The target is the phosphate-specific transport system accessory protein PhoU: MSESVETRSLRDSPATGFDTELRRIRDLILTMGDEVDRAMTRATEGLVDRDVDLCTAVIRDDARINALLVTVREVTFDAIAHAPAPPQLREALGLLHMASELERMGDHCASIAKSGRELANLPPLSSQFDLPQLSEACEVQVRDILGALIARDVDRARTIAARDDRVNRIHHRIVDDLIQLMAEDGDAVFRGTKLIMVAQNFERIGDRVTNLAEDLIFLESGRIEELG

The starting minibinder is: MSKEEQLIEIMRVMIADFGEDLDKYPDERERTIEYVKETAELLEKVAKKNGLSLKKLFEELLKRLEFKDEREKKYSKFIIKAIREVLNR

Predicted complex (target, then binder):
């Protein structure tokens, strides 16, 4: 706890200094999570509203998430140079892996925005195929795992990872509907396939939430568990 | 664009985009290849429902395919291989 660190002002130990660095890494990860959530919302809005400028901004702003990962790596490497005890090392490694997962989720958001920008320059399809619902399902999962990280709540992480596959169900429905549209309207093949790829990117985000839950369990308990 | 041209263009974009993913995330190569194969299977289903052979269209694409540089060519070849594996089953 930061309060315990502050009350030990007469003697600082490597373990106390490392806990300060772990708190810094956690704060960076929460910032990355906020940036991913924002990127998801904006990519979906850009896609749905056919907003080329918003899509372009999401693609450009992915660099912020990438820069945060670089910072996490630097802070983590500097921190482990102090030869931390095994539980602290485990936490640092788990947090580093979580940062990598968040950066990859940001790339999926950028890919969605890239597809949205391309689709905005083409005639619209007759339907949006529950893509906003898919995005919302992913956003709920991301916010939930970040809340579990703040609370250090392993049981919540297990619940998140064991949640029924709402993301997968919506994704499957979208793909089925798009395949049917493309069979009935050959002019929709390119646009329909691009939306299938958008849905795939949302499903990839959902898969990475499970990885974040596994990372949280690992860093808090010391056990590697495969939950999905 | 015709249905054929649309399927060819999608495969071209797919090769480029997933090739970039392989380049950026070499530790994710298996997962990326899995997604490529799943997408190719869906495209084959679409092609069949439209009376087309995705394999023939893929071969046409490969005759015309161009790369920006040697790096793109290197990673695109992994994606091309994955697509070919689906189409040759």
């Amino acid at each position: 706890m930061s309060e315990s660190v502050e009350t030990r002002s007469l003697r600082d130990s490597p373990a106390t200094g490392f806990d300060t660095e772990l708190r810094r890494i956690r704060d960076l990860i929460l910032t990355m999570g906020d940036e991913v959530d924002r990127a998801m919302t904006r990519a979906t809005e850009g896609l749905v509203d056919r907003d080329v400028d918003l899509c372009t901004a999401v693609i450009r702003d992915d660099a912020r998430i990438n820069a945060l990962l670089v910072t996490v790596r630097e802070v983590t490497f500097d921190a482990i140079a102090h030869a931390p005890a095994p539980p602290q090392l485990r936490e640092a490694l788990g947090l580093l892996h979580m940062a990598s997962e968040l950066e990859r989720m940001g790339d999926h958001c950028a890919s969605i925005a890239k597809s949205g920008r391309e689709l905005a320059n083409l005639p619209p399809l007759s339907s949006q195929f529950d893509l906003p619902q898919l995005s919302e399902a992913c956003e709920v999962q991301v916010r939930d795992i970040l809340g579990a990280l703040i609370a250090r709540d392993v049981d919540r992480a297990r619940t998140i990872a064991a949640r029924d596959d709402r993301v997968n169900r919506i994704h499957h429905r979208i793909v089925d509907d798009l395949i049917q549209l493309m069979a009935e309207d050959g002019d929709a093949v390119f646009r329909g396939t691009k939306l299938i790829m958008v849905a795939q990117n949302f499903e990839r985000i959902g898969d990475r939430v499970t990885n974040l839950a596994e990372d949280l369990i690992f860093l808090e308990s010391g056990r590697i568990e495969e939950l999905g | 664009m015709s249905k054929e041209e649309q399927l060819i263009e999608i495969m071209r974009v797919m090769i480029a985009d997933f090739g970039e993913d392989l380049d950026k995330y070499p530790d994710e190569r298996e997962r990326t290849i899995e997604y490529v194969k799943e997408t190719a299977e869906l495209l084959e289903k679409v092609a069949k429902k439209n009376g087309l052979s995705l394999k023939k269209l893929f071969e046409e694409l490969l005759k015309r395919l161009e790369f920006k540089d040697e790096r793109e060519k290197k990673y695109s070849k992994f994606i091309i291989k994955a697509i070919r594996e689906v189409l040759n089953r």

All structures and binding changes described here are computed predictions, not experimental observations.

Binder K45, on helix 2, rests against target I179. Should K45L go into an affinity-maturation round? No; it is predicted to undermine binding. The design cannot be placed on the target with confidence, and the old contact does not explain why, since leucine would ordinarily suit an isoleucine neighbor. The starting sequence remains the incumbent, the best design so far and the one to which new mutations are applied.

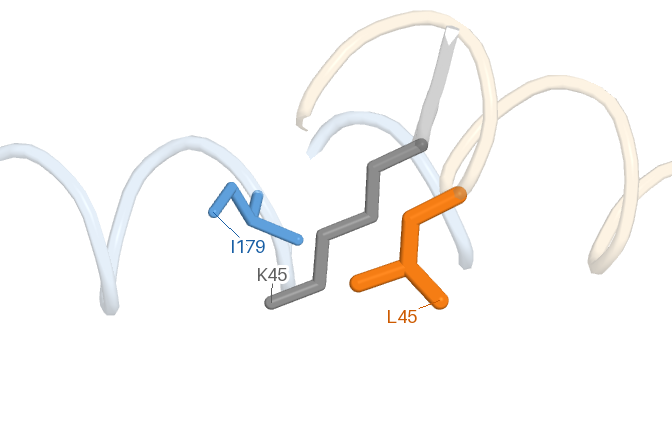
K45L beside target I179, with the old side chain in gray, the new one in orange and the target in blue. Dashes in these pictures mark polar contacts in a single prediction; the text goes by what most predictions agree on, which may be fewer bonds.

Binder D17, on helix 1, has no consistent partner on the target. Does D17L help, hurt or make no difference? It hurts predicted binding, and no reliable bound arrangement emerges. The contacts offer no explanation, though replacing a charge with a hydrophobic group may be costly at a position open to water.

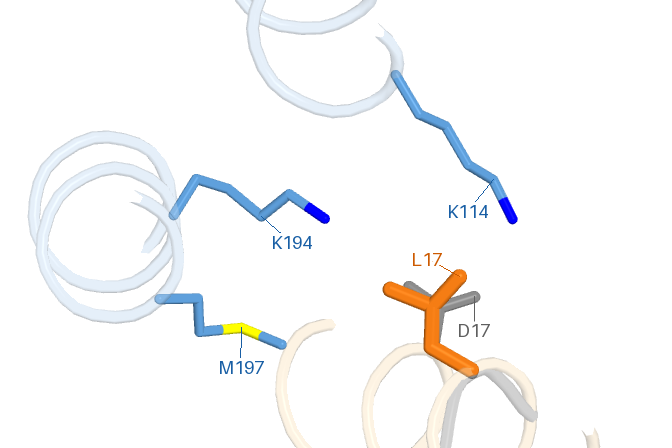
D17L overlaid on the incumbent's pose, near target K114, K194 and M197.

Binder Y35, on helix 2, lies against target R204 and hydrogen-bonds to target D207. What is the binding outcome of Y35D? A large predicted improvement, which makes this design the incumbent. The aspartate forms a salt bridge with R204, and that charge pairing plausibly contributes to the gain. Helix 1 also adds contacts: binder Q6 hydrogen-bonds to the backbone of target D187, and binder V13 meets target F190.

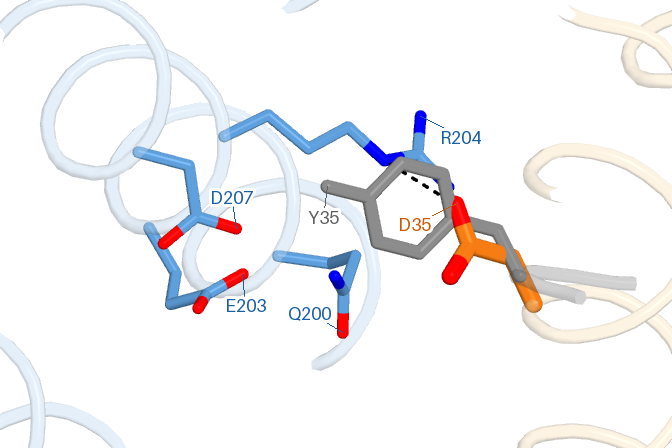
Y35D among target Q200, E203, R204 and D207.

On helix 1, binder E9 leans on target F190, binder D17 grazes target K194 and M197, and binder D21 sits near the like charge of target D107. Is E9F/D17Q/D21L likely to strengthen binding? No, it is predicted to weaken it greatly, leaving the binder's placement uncertain. Removing three acids near a surface rich in lysine and arginine may cost more than relieving one repulsion gains, but no single mutation can be blamed.

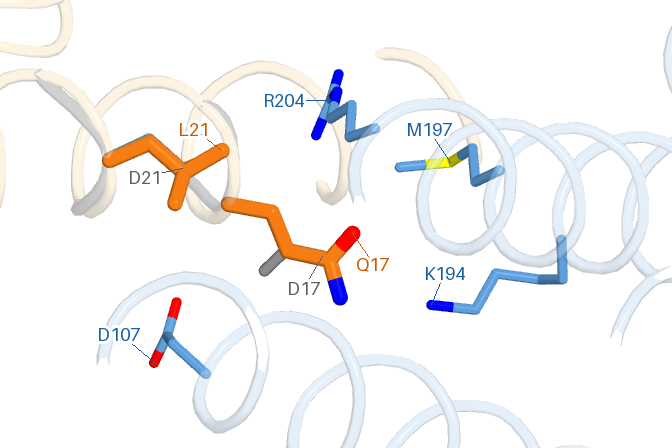
D21L and D17Q overlaid on the incumbent's pose, with target D107, K194, M197 and R204.

Binder Q6, on helix 1, hydrogen-bonds to the backbone of target G186, D187, V189 and F190, nestling against the last three. Does the binder bind better with Q6A? No, predicted binding is about the same, and the incumbent keeps Q6. Alanine gives up the hydrogen bonds but still touches V189 and F190. Nearby contacts reshuffle: binder M1, for instance, reaches target F190 as binder V13 leaves it. The glutamine's bonds therefore seem dispensable, or at least replaceable.

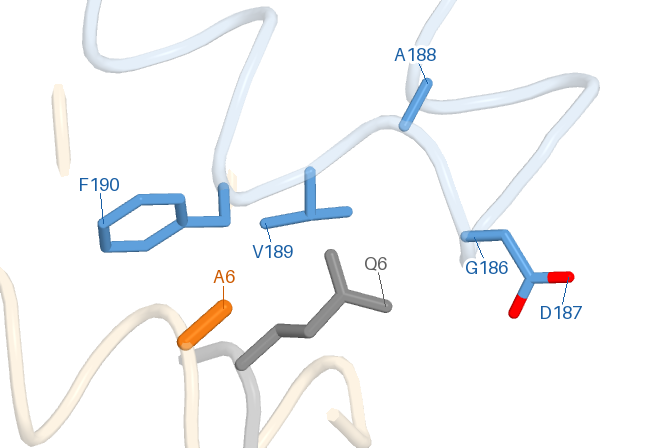
Q6A beside the target stretch from G186 to F190.

Binder Y25, in the loop between helices 1 and 2, lies across target R104 and D107. On helix 2, binder D35 pairs with target R204 and binder L43 touches target T193. Would ordering Y25Q/D35G/L43F give a better binder than the incumbent? No, a far worse one is predicted. The binder shifts, with Q25 only brushing target R104 and G35 holding nothing, although F43 reaches target T193 and M197. Binder R31 also ends up near the like charge of target R104. The lost ring, the lost salt bridge and glycine's tendency to loosen a helix could all contribute.

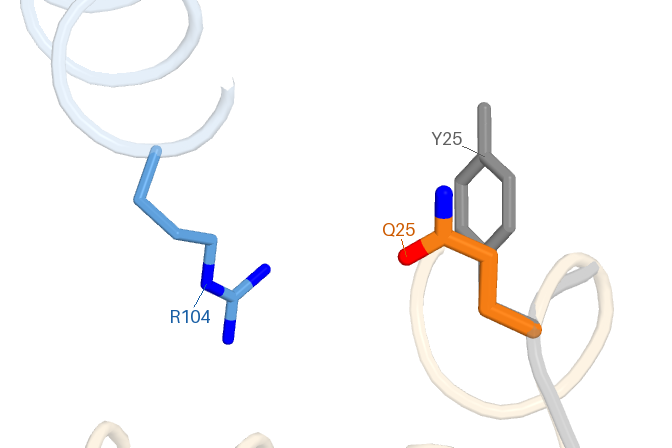
Y25Q near target R104, with the earlier binder overlaid on the new pose.

Binder K3, on helix 1, touches target G186, binder Q6 bonds to the target backbone there, and binder D27, in the loop, forms a salt bridge with target R104. Should K3G/Q6M/D27E go forward to affinity maturation? No; it is expected to undermine binding severely. The modelled complex is too uncertain to show new contacts. Glycine may fray the start of the helix, or methionine may fit poorly at position 6, but these effects cannot be separated from that of D27E.

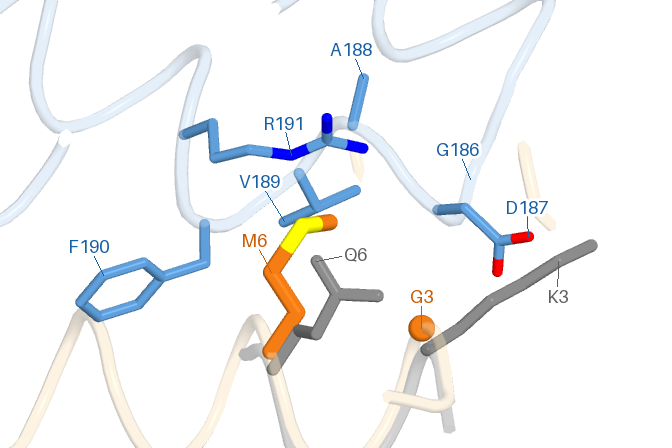
Q6M and K3G overlaid on the incumbent's pose, beside target G186 through R191.

Binder F18, on helix 1, makes only glancing contact with target M197. Is F18A helpful, harmful or neutral? Harmful, according to the prediction. Alanine makes no lasting contact with the target. The ring apparently matters more than its light touch suggests, perhaps by filling space near M197 or by supporting the binder's own fold.

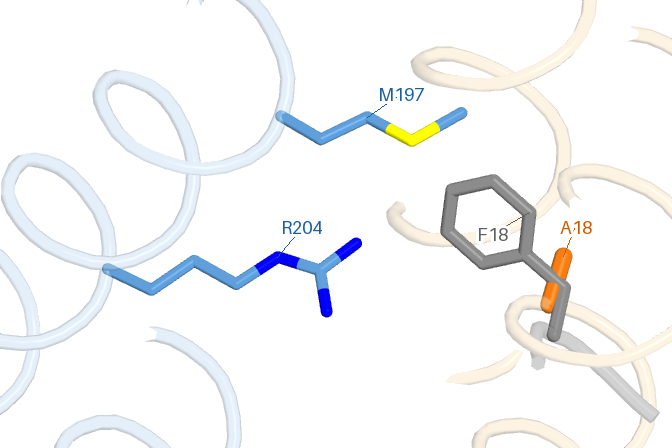
F18A with target M197 and R204.

Binder E9 touches target F190, and binder Y25 touches target R104 and D107. Binder R31, on helix 2, forms a salt bridge with target D207 while lying near the like charge of target R208. What does E9Y/Y25L/R31K do to binding? A large reduction is predicted. Y9 retains target F190, L25 retains only target R104, and K31 pairs with target E203 instead. Salt bridges from binder K24 to target D107 and from binder E28 to target R104 also disappear, suggesting that the mutations together disturb the charged network around the loop.

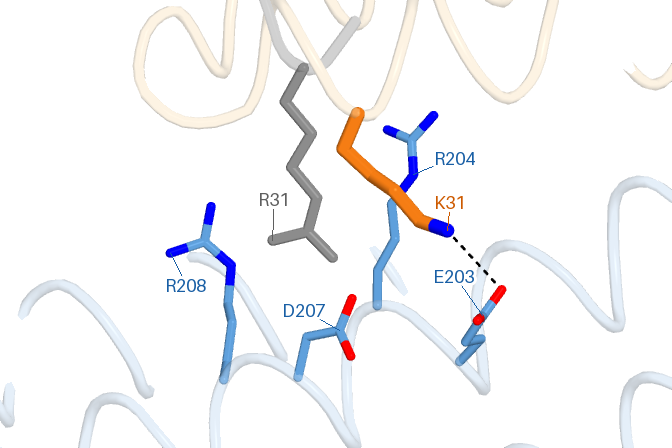
R31K among target E203, R204, D207 and R208.

Binder N50, on helix 2, hydrogen-bonds to the backbone of target M182. Is N50Y likely to tighten binding? No, the computed binding is far weaker, and the design finds no dependable position on the target. Tyrosine may be too long to place its polar group against a backbone that asparagine already reaches.

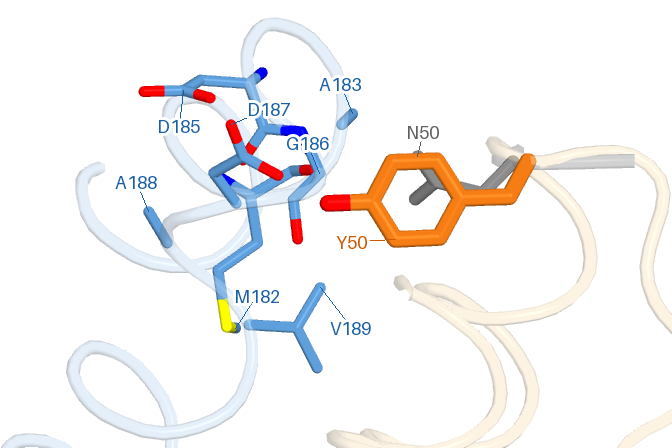
N50Y overlaid on the incumbent's pose, near target M182, A183 and D185 through V189.

Binder L42, on helix 2, sits against target V175 and I179. Does the binder hold the target better with L42F? No, it is predicted to bind worse. Phenylalanine keeps both partners and adds target I196, so the contacts alone do not account for the decline. The rigid ring may fit this hydrophobic patch less comfortably than leucine does.

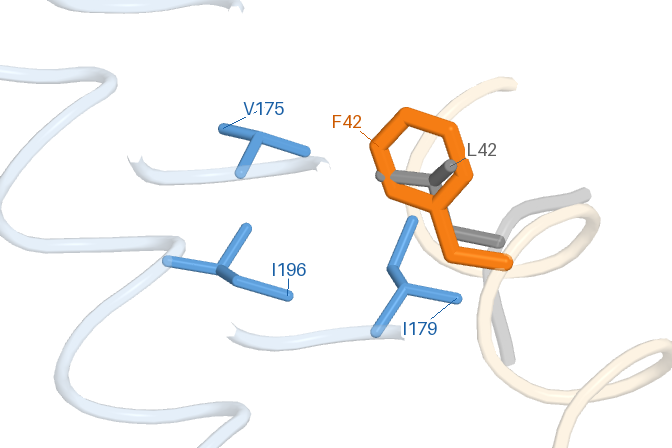
L42F against target V175, I179 and I196.

Binder Q6 is tucked against target D187, V189 and F190, hydrogen-bonding to their backbone and to that of target G186. Would ordering Q6F yield a better binder? No, the prediction is for a far worse one, with no trustworthy placement on the target. Since alanine is tolerated here, the trouble is more likely the bulk of the ring so close to the target backbone than the loss of the hydrogen bonds.

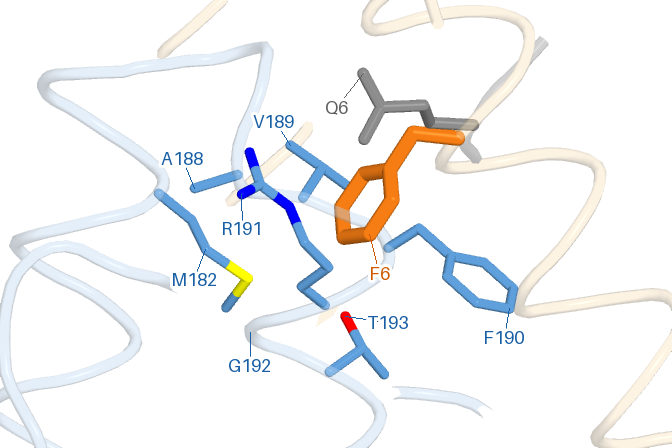
Q6F overlaid on the incumbent's pose, near target M182 and A188 through T193.

Binder K49, on helix 2, touches target A183. Does K49A belong in an affinity-maturation round? It is optional; predicted binding is about the same, so the incumbent stands. Alanine still touches A183, which suggests that this contact needs neither the length nor the charge of lysine.

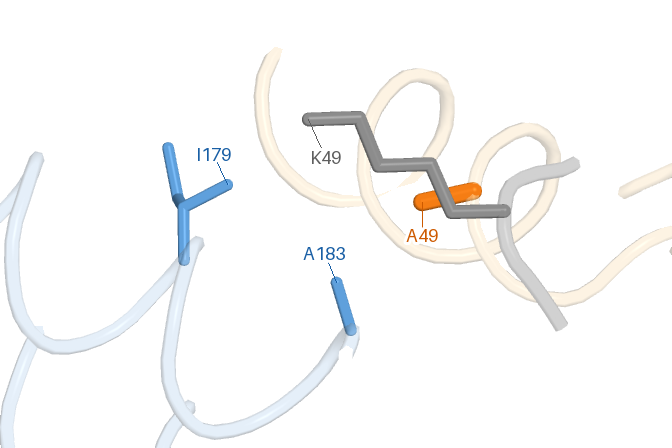
K49A near target I179 and A183.

Binder K3 meets target G186 and has no salt bridge to the target. Does K3A help, hurt or change nothing? It helps predicted binding, and the design becomes the incumbent, carrying K3A/Y35D. Alanine keeps the G186 contact, while binder Q6 loses its hydrogen bond to that residue. These contacts do not explain the gain, though a small, helix-favoring side chain may sit more easily here.

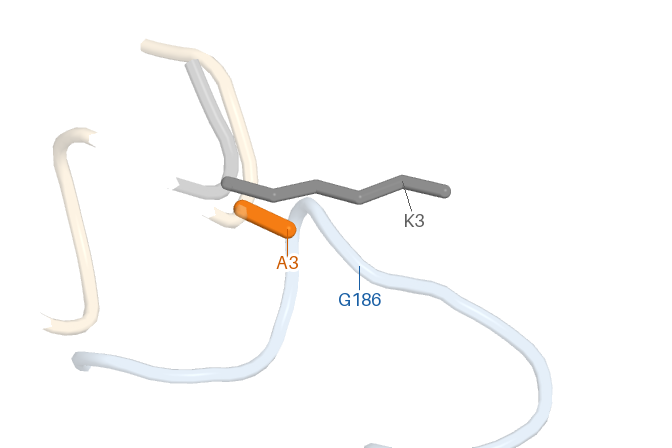
K3A beside target G186.

Binder Q6 now bonds to the backbone of target D187, V189 and F190. Binder K24, on helix 1, pairs with target D107, and binder R31 with target E203 and D207. What is the outcome of Q6Y/K24R/R31D? A large reduction in modelled binding. Y6 keeps its neighbors but not the hydrogen bonds, and D31 loses hold of the target, although R24 forms salt bridges with target E103 and D107 and a hydrogen bond with target N66. Reversing the charge that faced two target acids is a plausible cause, as is bulk at position 6, but neither is isolated.

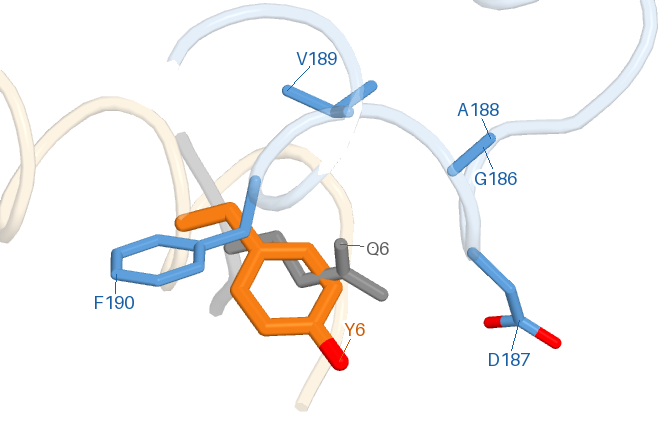
Q6Y beside target G186 through F190.

Binder Q6 holds that same stretch of target backbone, while on helix 2 binder V46 touches target I179 and M182 and binder K49 touches target A183. Is Q6I/V46W/K49F likely to strengthen binding? No, it is predicted to weaken it greatly. The binder adopts a different pose, with I6 now against target I179, M182 and A183. W46 touches target I179 and hydrogen-bonds to target D176, and F49 has no stable partner. The two large rings may crowd helix 2 out of its seat, though Q6I could share the responsibility.

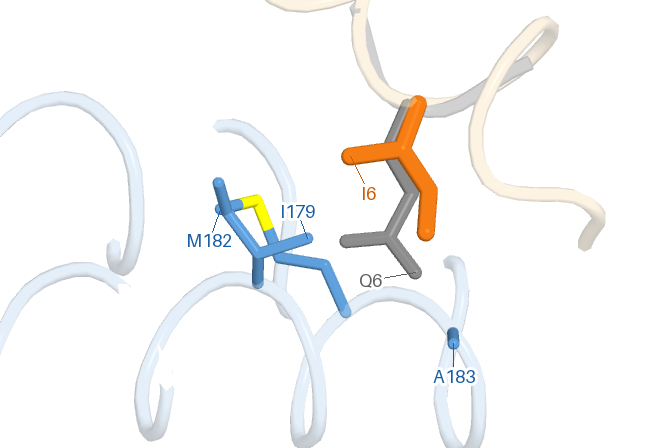
Q6I with target I179, M182 and A183, the earlier binder overlaid on the new pose.

Binder F18 rests on target M197, binder D35 touches target Q200 and pairs with target R204, and binder N50 bonds to the backbone of target M182. Does the binder bind better with F18Y/D35Y/N50H? Yes, it is predicted to, and this design becomes the incumbent. Y18 keeps M197 and adds a hydrogen bond to target Q200, while H50 bonds to the backbone of both target M182 and A183. The restored Y35 lies along target Q200 and R204, hydrogen-bonding to the Q200 backbone and to target E203. The binder's loop gains contacts with target H108 and R208, though binder K24 loses its salt bridge.

The added hydrogen bonds may explain the gain, but no mutation earns individual credit. Aspartate ranks far above tyrosine when position 35 changes alone, so Y35 may either suit its new surroundings or be carried by the other mutations.

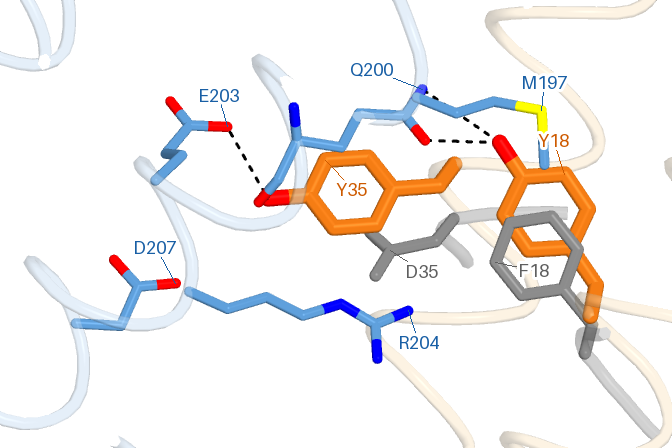
D35Y and F18Y among target M197, Q200, E203, R204 and D207.

Binder T39, on helix 2, hydrogen-bonds to target Q200. Would ordering T39Y give a better binder than the incumbent? No, it is predicted to bind far worse. Tyrosine still bonds to Q200 and also presses against it and target I196. Elsewhere, binder D17 and D27 lose their salt bridges to target K194 and R208, respectively, and binder E28 loses its hydrogen bond to target H108. A large ring in the middle of the interface may wedge these other contacts apart.

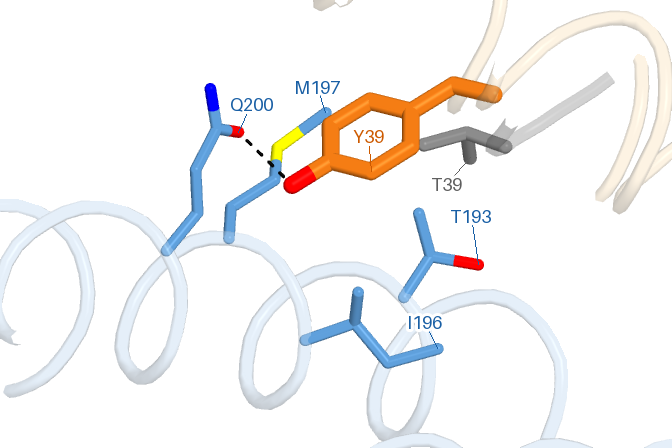
T39Y among target T193, I196, M197 and Q200.

The best design overall carries K3A/F18Y/N50H relative to the start and is predicted to bind far better than it: MSAEEQLIEIMRVMIADYGEDLDKYPDERERTIEYVKETAELLEKVAKKHGLSLKKLFEELLKRLEFKDEREKKYSKFIIKAIREVLNR

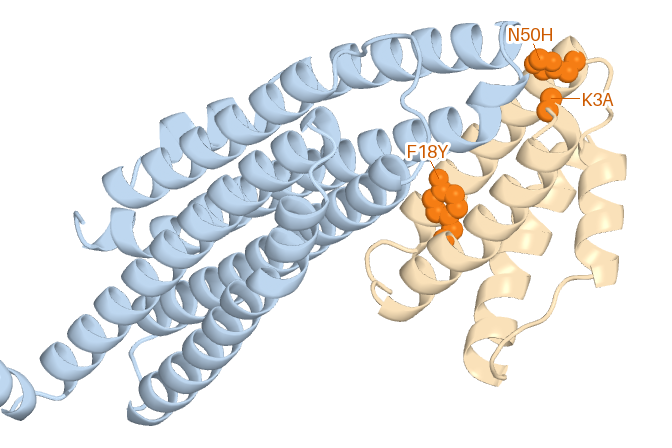
The whole complex, with the target in pale blue, the binder in pale orange and the side chains of K3A/F18Y/N50H as orange spheres.

The predictions favor a binder that lays two helices across PhoU's hydrophobic surface and matches the charges beside it. On helix 1, binder L7, I10 and V13 cover target V189, F190 and T193. On helix 2, medium-sized aliphatic residues at binder positions 42, 43 and 46 meet target I179, M182 and T193. Acids at binder positions 17, 21, 27 and 28 face target K194, R204, R104 and R208, binder R31 pairs with target E203 and D207, and the ring of binder Y25 lies over target R104, D107 and H108.

Elsewhere on the binder, the predictions favor alanine at position 3, an aromatic ring at 18, a small hydrogen-bonding residue at 39 and a compact hydrogen-bond donor at 50. Position 35 does well engaging target R204, through aspartate or, in the best combination, tyrosine. Positions 6 and 49 tolerate alanine. The predictions argue against large rings at 6, 39 and 42, tyrosine at 50, leucine at 17 or 45, and combinations that strip away matched charges.